Biochemist: The starting design is an 80-residue minibinder against a YdhG-like domain-containing protein from Chloroflexota.

Target sequence: MNIDKFLENFSPKIQSLSNEVRRLILTTLPKAVEEIDISSNLIGYGITPGLKGTVFTLMPTKNHVTIGFYKGTELEDPHKLLTGTGKVHRHVKVKNIEQLSSFALINLVEEAVGAIKLRVECSMEK

Starting binder: NNYVEHDVELAIFLFENLADGEDFEKIIKRIANILKNSKIRELFKEFMKDDEFKKVMSGVSPELREKILSEFEKILKKYQ

Predicted structure:
Amino acid sequence: MNIDKFLENFSPKIQSLSNEVRRLILTTLPKAVEEIDISSNLIGYGITPGLKGTVFTLMPTKNHVTIGFYKGTELEDPHKLLTGTGKVHRHVKVKNIEQLSSFALINLVEEAVGAIKLRVECSMEK
Amino acid sequence: NNYVEHDVELAIFLFENLADGEDFEKIIKRIANILKNSKIRELFKEFMKDDEFKKVMSGVSPELREKILSEFEKILKKYQ
Repeated sequence: MNIDKFLENFSPKIQSLSNEVRRLILTTLPKAVEEIDISSNLIGYGITPGLKGTVFTLMPTKNHVTIGFYKGTELEDPHKLLTGTGKVHRHVKVKNIEQLSSFALINLVEEAVGAIKLRVECSMEK
Repeated sequence: NNYVEHDVELAIFLFENLADGEDFEKIIKRIANILKNSKIRELFKEFMKDDEFKKVMSGVSPELREKILSEFEKILKKYQ
């Protein structure tokens, strides 16, 4: 299944919003590995296949698109965009296109890319 | 162990993103599959006692809250 077919099952509004979230992610991580998890209804984005390289998830729902931040608890978040209750993961719920033009959100996405690159380098050494 | 920590966090993430409507059954089914592992199930039970779990549950409608708790009870009983 490709990304366009995965998104076809959502409303036109959510398809458009998901594509804009996808564009933001691929702008900051141009060589990202995209992996569809059909059973969880989400797309994973990482620098390598599998969990170790995962940076973001994209999870469309009926009313919004959620950007998941792997190990988001470790990110600097001065504008308090991150929500979540887990010990490791965080997320941002995106309800409209205007949120994706936010300087605060773009910087947060860039911070996540920097953090995963450092983490993968440390993991390879061990 | 790394996969246990990740799978617990994925289950928590999925719980936090449960939505009314079309995706509920898919999300619950995925959570159920993750909770087949007894160690992950034990850790998720500890999360359900956490103040953060209670906070999320207090913020959803009573109908959705009852539906979520009913499904979690079924999952935990099935794999008991």

How does the binder sit?

Structural biologist: Mostly on its first helix. Binder E9 and E16 hydrogen-bond to the target loop spanning T85 to H89, while binder F13 lies against the target's strand residues M59, T66 and H91. From the second helix, R30 forms a salt bridge with target D37. All the structures and binding outcomes here are computed predictions, not measurements.

Biochemist: Each round starts from the best design so far, the baseline. What does the mutation E5H do?

Structural biologist: Binder E5, in the first helix, rests against target V88. The calculation rates histidine about the same, so E5 stays. Histidine makes no consistent target contact, suggesting that this bit of packing matters little.

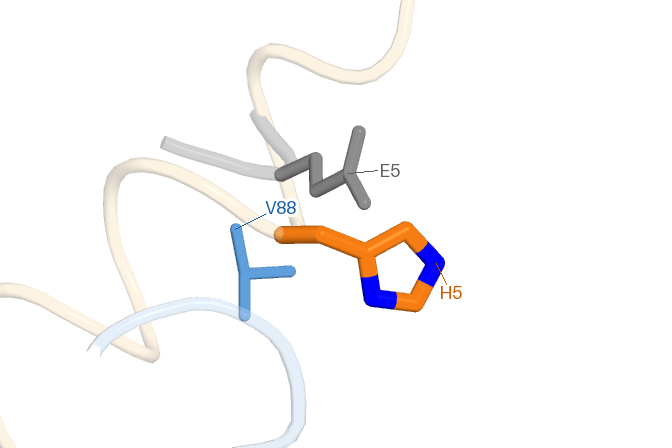
E5H beside target V88, with the old side chain gray, the new one orange and the target blue. Dashes in these pictures mark polar contacts in a single prediction; the text counts only contacts that most of the models share.

Biochemist: And E16W, farther along that helix?

Structural biologist: Binder E16 hydrogen-bonds to both the backbone and side chain of target T85. Tryptophan is disfavored by the calculation, and the binder cannot be placed reliably. A bulky indole probably cannot replace a carboxylate as a hydrogen-bond acceptor.

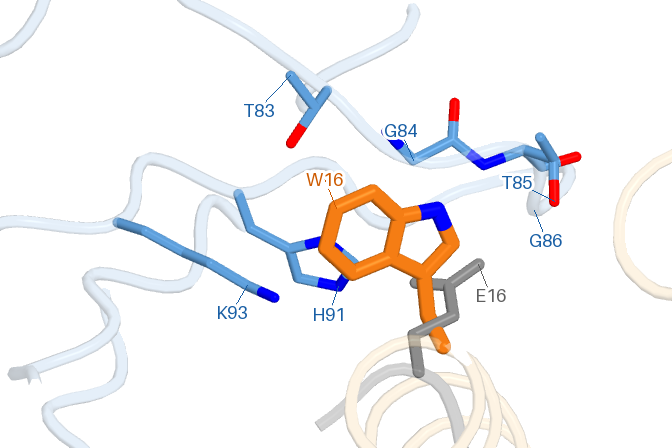
E16W with target T83 through G86, H91 and K93.

Biochemist: What about F47Y?

Structural biologist: Binder F47 leans on target T85 from the third helix. The calculation favors tyrosine, which enters the baseline. Its added hydroxyl hydrogen-bonds to T85, the likely source of the gain, even though binder N17 stops touching target M59 and binder R30 loses its hydrogen bond to target S40.

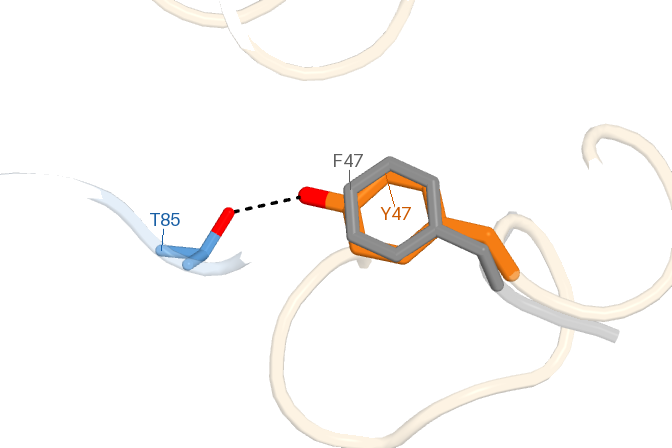
F47Y next to target T85.

Biochemist: How does E52G fare?

Structural biologist: Binder E52, in the fourth helix, also touches target T85. Glycine is favored and is carried forward with Y47. It hardly reaches T85; binder E16 also loses its packing there, and binder E22 its hydrogen bond to target H64. These lost contacts don't explain the improvement.

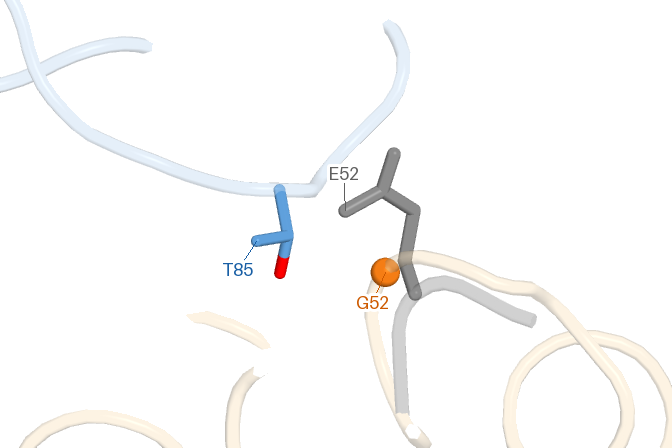
E52G near target T85.

Biochemist: What happens with L10Y+F13Y+E16A?

Structural biologist: All three are in the binder's first helix. L10 grazes target S40, F13 covers target M59, T66 and H91, and E16 touches target G84 while bonding to T85. The combination is strongly disfavored, with no dependable binding arrangement. Alanine cannot make glutamate's side-chain hydrogen bonds, and the tyrosines may crowd the surface, but no single mutation can be blamed.

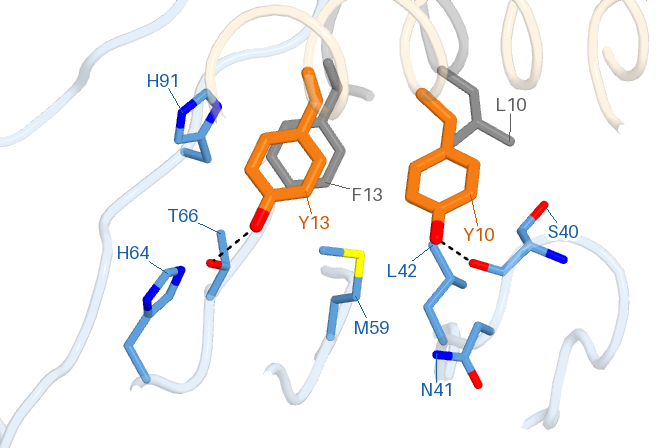
L10Y and F13Y among target S40, L42, M59, T66 and H91.

Biochemist: E9Q swaps a carboxylate for an amide. What follows?

Structural biologist: Binder E9 nestles against target G86 through H89, hydrogen-bonding to the backbone of K87, V88 and H89. The calculation strongly disfavors glutamine. It keeps the V88 and H89 contacts but loses G86 and K87, while binder L14 gains contact with target M59. The loop probably cradles a carboxylate with its backbone NH groups, and a neutral amide offers only one accepting oxygen.

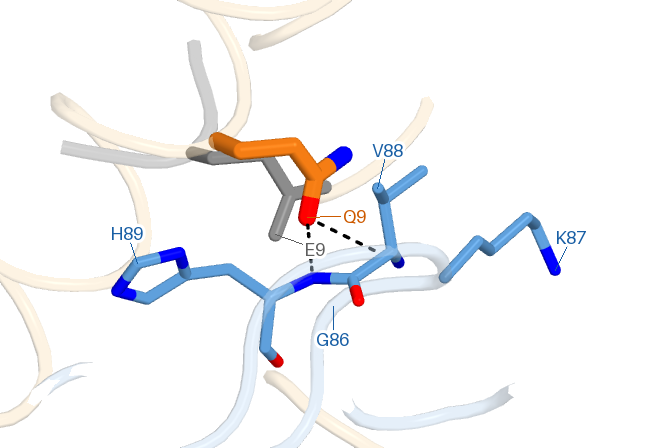
E9Q at target G86, K87, V88 and H89.

Biochemist: And reversing a charge with E16R?

Structural biologist: Binder E16 still touches target G84 and bonds to T85. Arginine is heavily disfavored, and its complex is too uncertain to read contacts from. A long, positive hydrogen-bond donor presumably suits this site poorly; as with tryptophan, the accepting oxygens are gone.

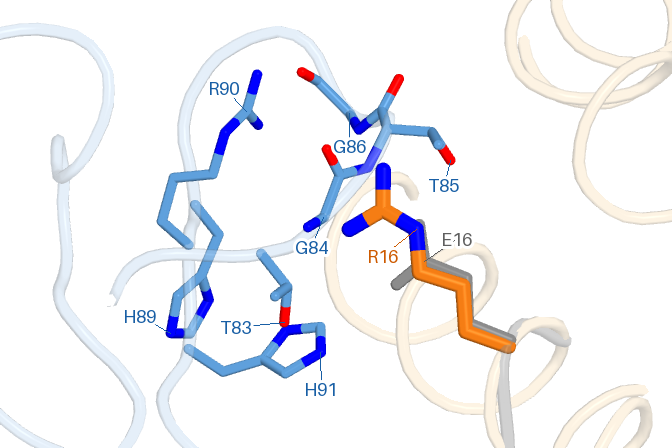
E16R laid onto the earlier design's pose, with target T83 through G86 and H89 through H91.

Biochemist: What does E9D give?

Structural biologist: It shortens the glutamate that bonds to the backbone of target K87, V88 and H89. Aspartate is disfavored by the calculation. It keeps the same partners, so the contacts alone don't explain this. Perhaps the shorter reach strains the hydrogen bonds.

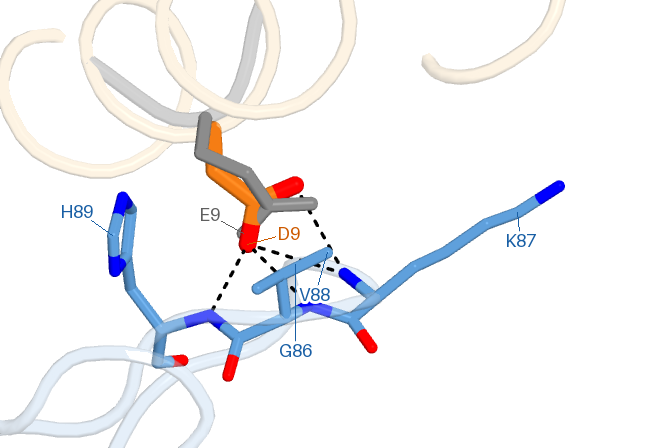
E9D against target G86 through H89.

Biochemist: How about I12L?

Structural biologist: Binder I12 sits against target G86 from the first helix. Leucine is disfavored, so isoleucine stays. Leucine only skims G86, although binder E16 gains packing against target T85. Isoleucine branches closer to its backbone, which may fill the space beside the glycine better.

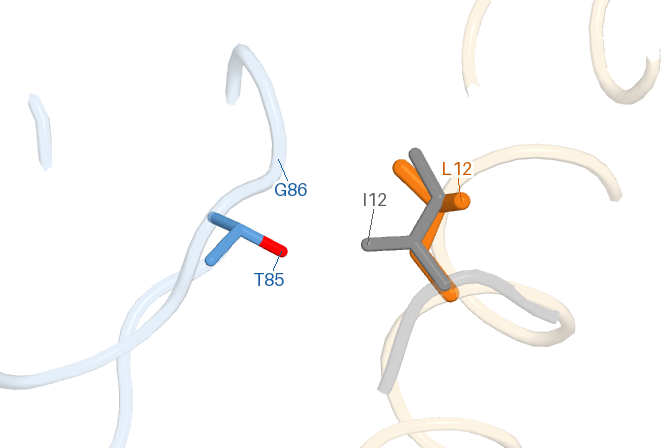
I12L beside target T85 and G86.

Biochemist: And E9L?

Structural biologist: This replaces the carboxylate held by target G86 through H89 with a hydrocarbon. The calculation disfavors it by a wide margin, and no trustworthy placement emerges. Leucine's side chain cannot accept hydrogen bonds, so it probably leaves the loop's NH groups without a partner.

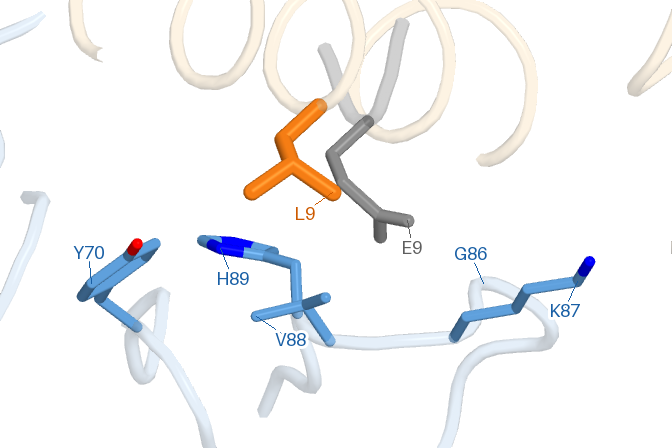
E9L with target Y70 and G86 through H89.

Biochemist: What does the reversion Y47F do with G52 present?

Structural biologist: Binder Y47 both touches and hydrogen-bonds to target T85. Going back is strongly disfavored. Phenylalanine preserves the packing but loses the bond, which points to the hydroxyl as the useful part.

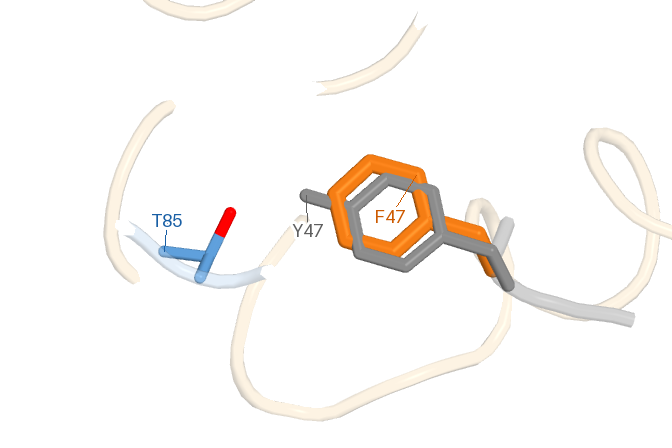
Y47F beside target T85.

Biochemist: What about L10F by itself?

Structural biologist: Binder L10 only brushes target S40. The calculation has no clear preference, and the baseline keeps leucine. The larger ring reaches target S40 and L42, but that extra contact apparently adds little to predicted binding.

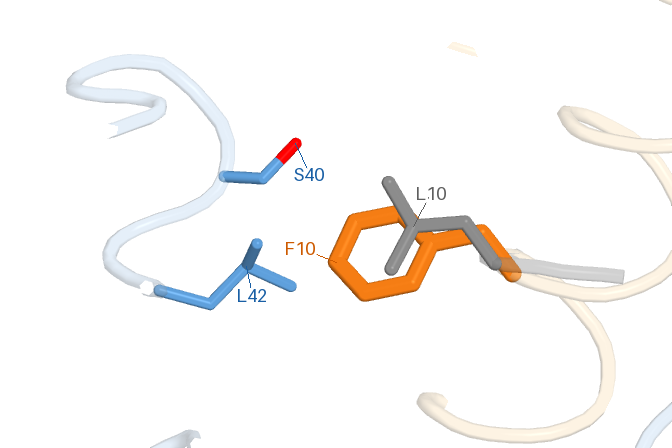
L10F with target S40 and L42.

Biochemist: How does Y47N come out?

Structural biologist: It removes the tyrosine that lies against target T85 and bonds to it. Asparagine is favored by the calculation and joins the baseline. It keeps a hydrogen bond to T85 without the ring's packing. The binder also shifts: its L14 meets target M59, its E16 settles against target T85 and H91, and its D20 loses a salt bridge to target K93. The gain may come from this reseating with the bond preserved.

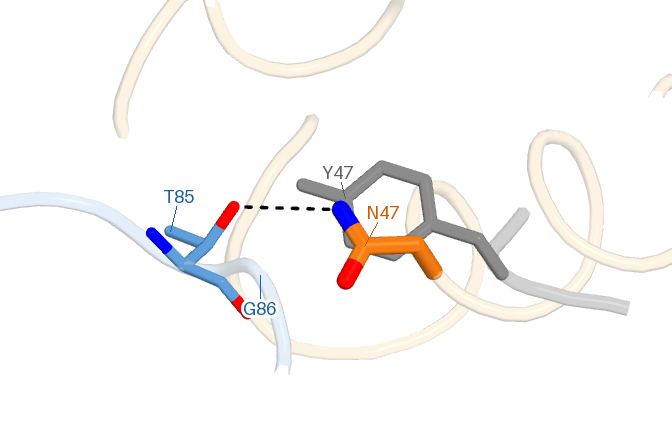
Y47N near target T85 and G86.

Biochemist: What of N17Q+D23M+N47Y?

Structural biologist: Binder N17, in the first helix, touches and hydrogen-bonds to target T66. Binder D23, in a loop, bonds to target N41, and binder N47 to target T85. The calculation favors the trio, making it the baseline. Q17 now lies against target M59, M23 against N41, and Y47 both touches and bonds to T85.

Elsewhere, binder E5 and H6 engage target Y70, and binder E16 gains a hydrogen bond to target H91 while losing its T85 packing. Binder L14 leaves target S40 and M59. Longer side chains at 17 and 23 may fit the strands better, but the credit cannot be divided, and this round doesn't show that tyrosine beats asparagine.

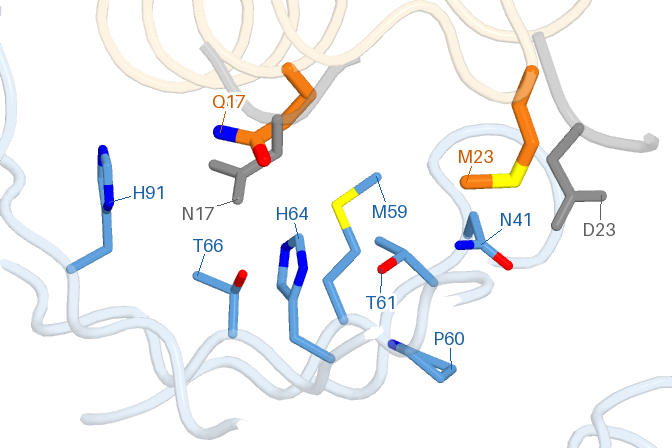
N17Q and D23M with nearby target residues, including N41, M59 and T66.

Biochemist: What does Y47K do on that baseline?

Structural biologist: Binder Y47 again has its packing and hydrogen bond with target T85. Lysine is strongly disfavored. It still touches T85 but bonds to the backbone instead. Binder E16 and E22 gain packing against target T85 and T61, respectively, and binder E5 loses its bond to target Y70. A backbone bond seems a poor substitute for one to the threonine hydroxyl, though the positive charge may also matter.

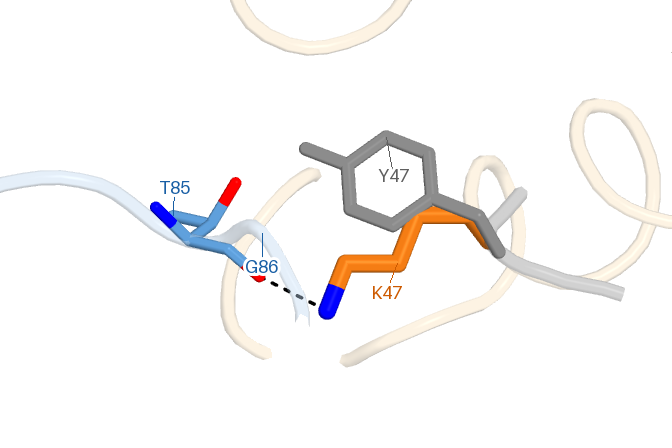
Y47K beside target T85 and G86.

Biochemist: And Y47F alongside Q17 and M23?

Structural biologist: That removes the hydroxyl through which binder Y47 bonds to target T85. The calculation disfavors it here too, so tyrosine stays. Only the packing remains, again suggesting that the hydrogen bond is what counts.

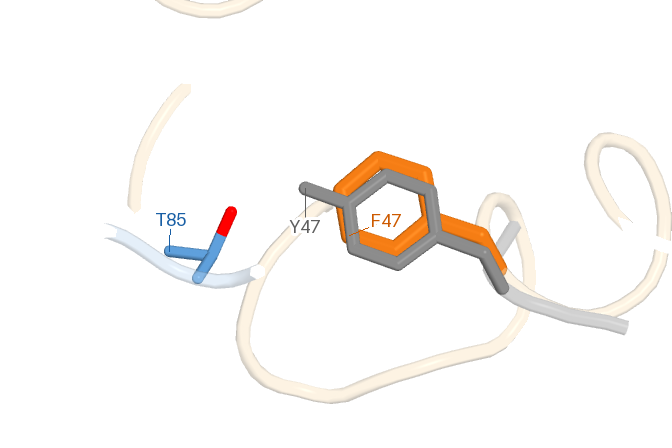
Y47F with target T85.

Biochemist: Which design comes out best overall?

Structural biologist: The one carrying N17Q+D23M+F47Y+E52G. The calculation strongly favors it over the start, and its interface is predicted with confidence.

Its sequence: NNYVEHDVELAIFLFEQLADGEMFEKIIKRIANILKNSKIRELFKEYMKDDGFKKVMSGVSPELREKILSEFEKILKKYQ

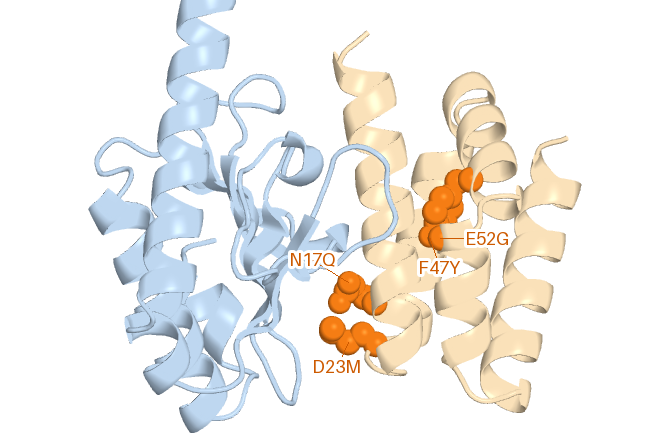
The whole final complex, with the target pale blue, the binder pale orange and side chains that differ from the start as orange spheres.

Biochemist: So what does this target want from a binder?

Structural biologist: The predictions favor well-placed hydrogen bonds to the target loop from G84 to H89. That means glutamate at binder position 9 for the loop's backbone, glutamate at 16 for T85, and a neutral polar group at 47, tyrosine or asparagine, for T85's side chain. Isoleucine is preferred to leucine at 12, and glycine to glutamate at 52, the latter for unclear reasons.

Around that core, the best design lays F13, Q17 and M23 on the target's strands, and pairs binder D20 and R30 with target K93 and D37, though none of these is varied alone. The predictions argue against shortening or neutralizing E9, putting tryptophan or arginine at 16, and using phenylalanine or lysine at 47.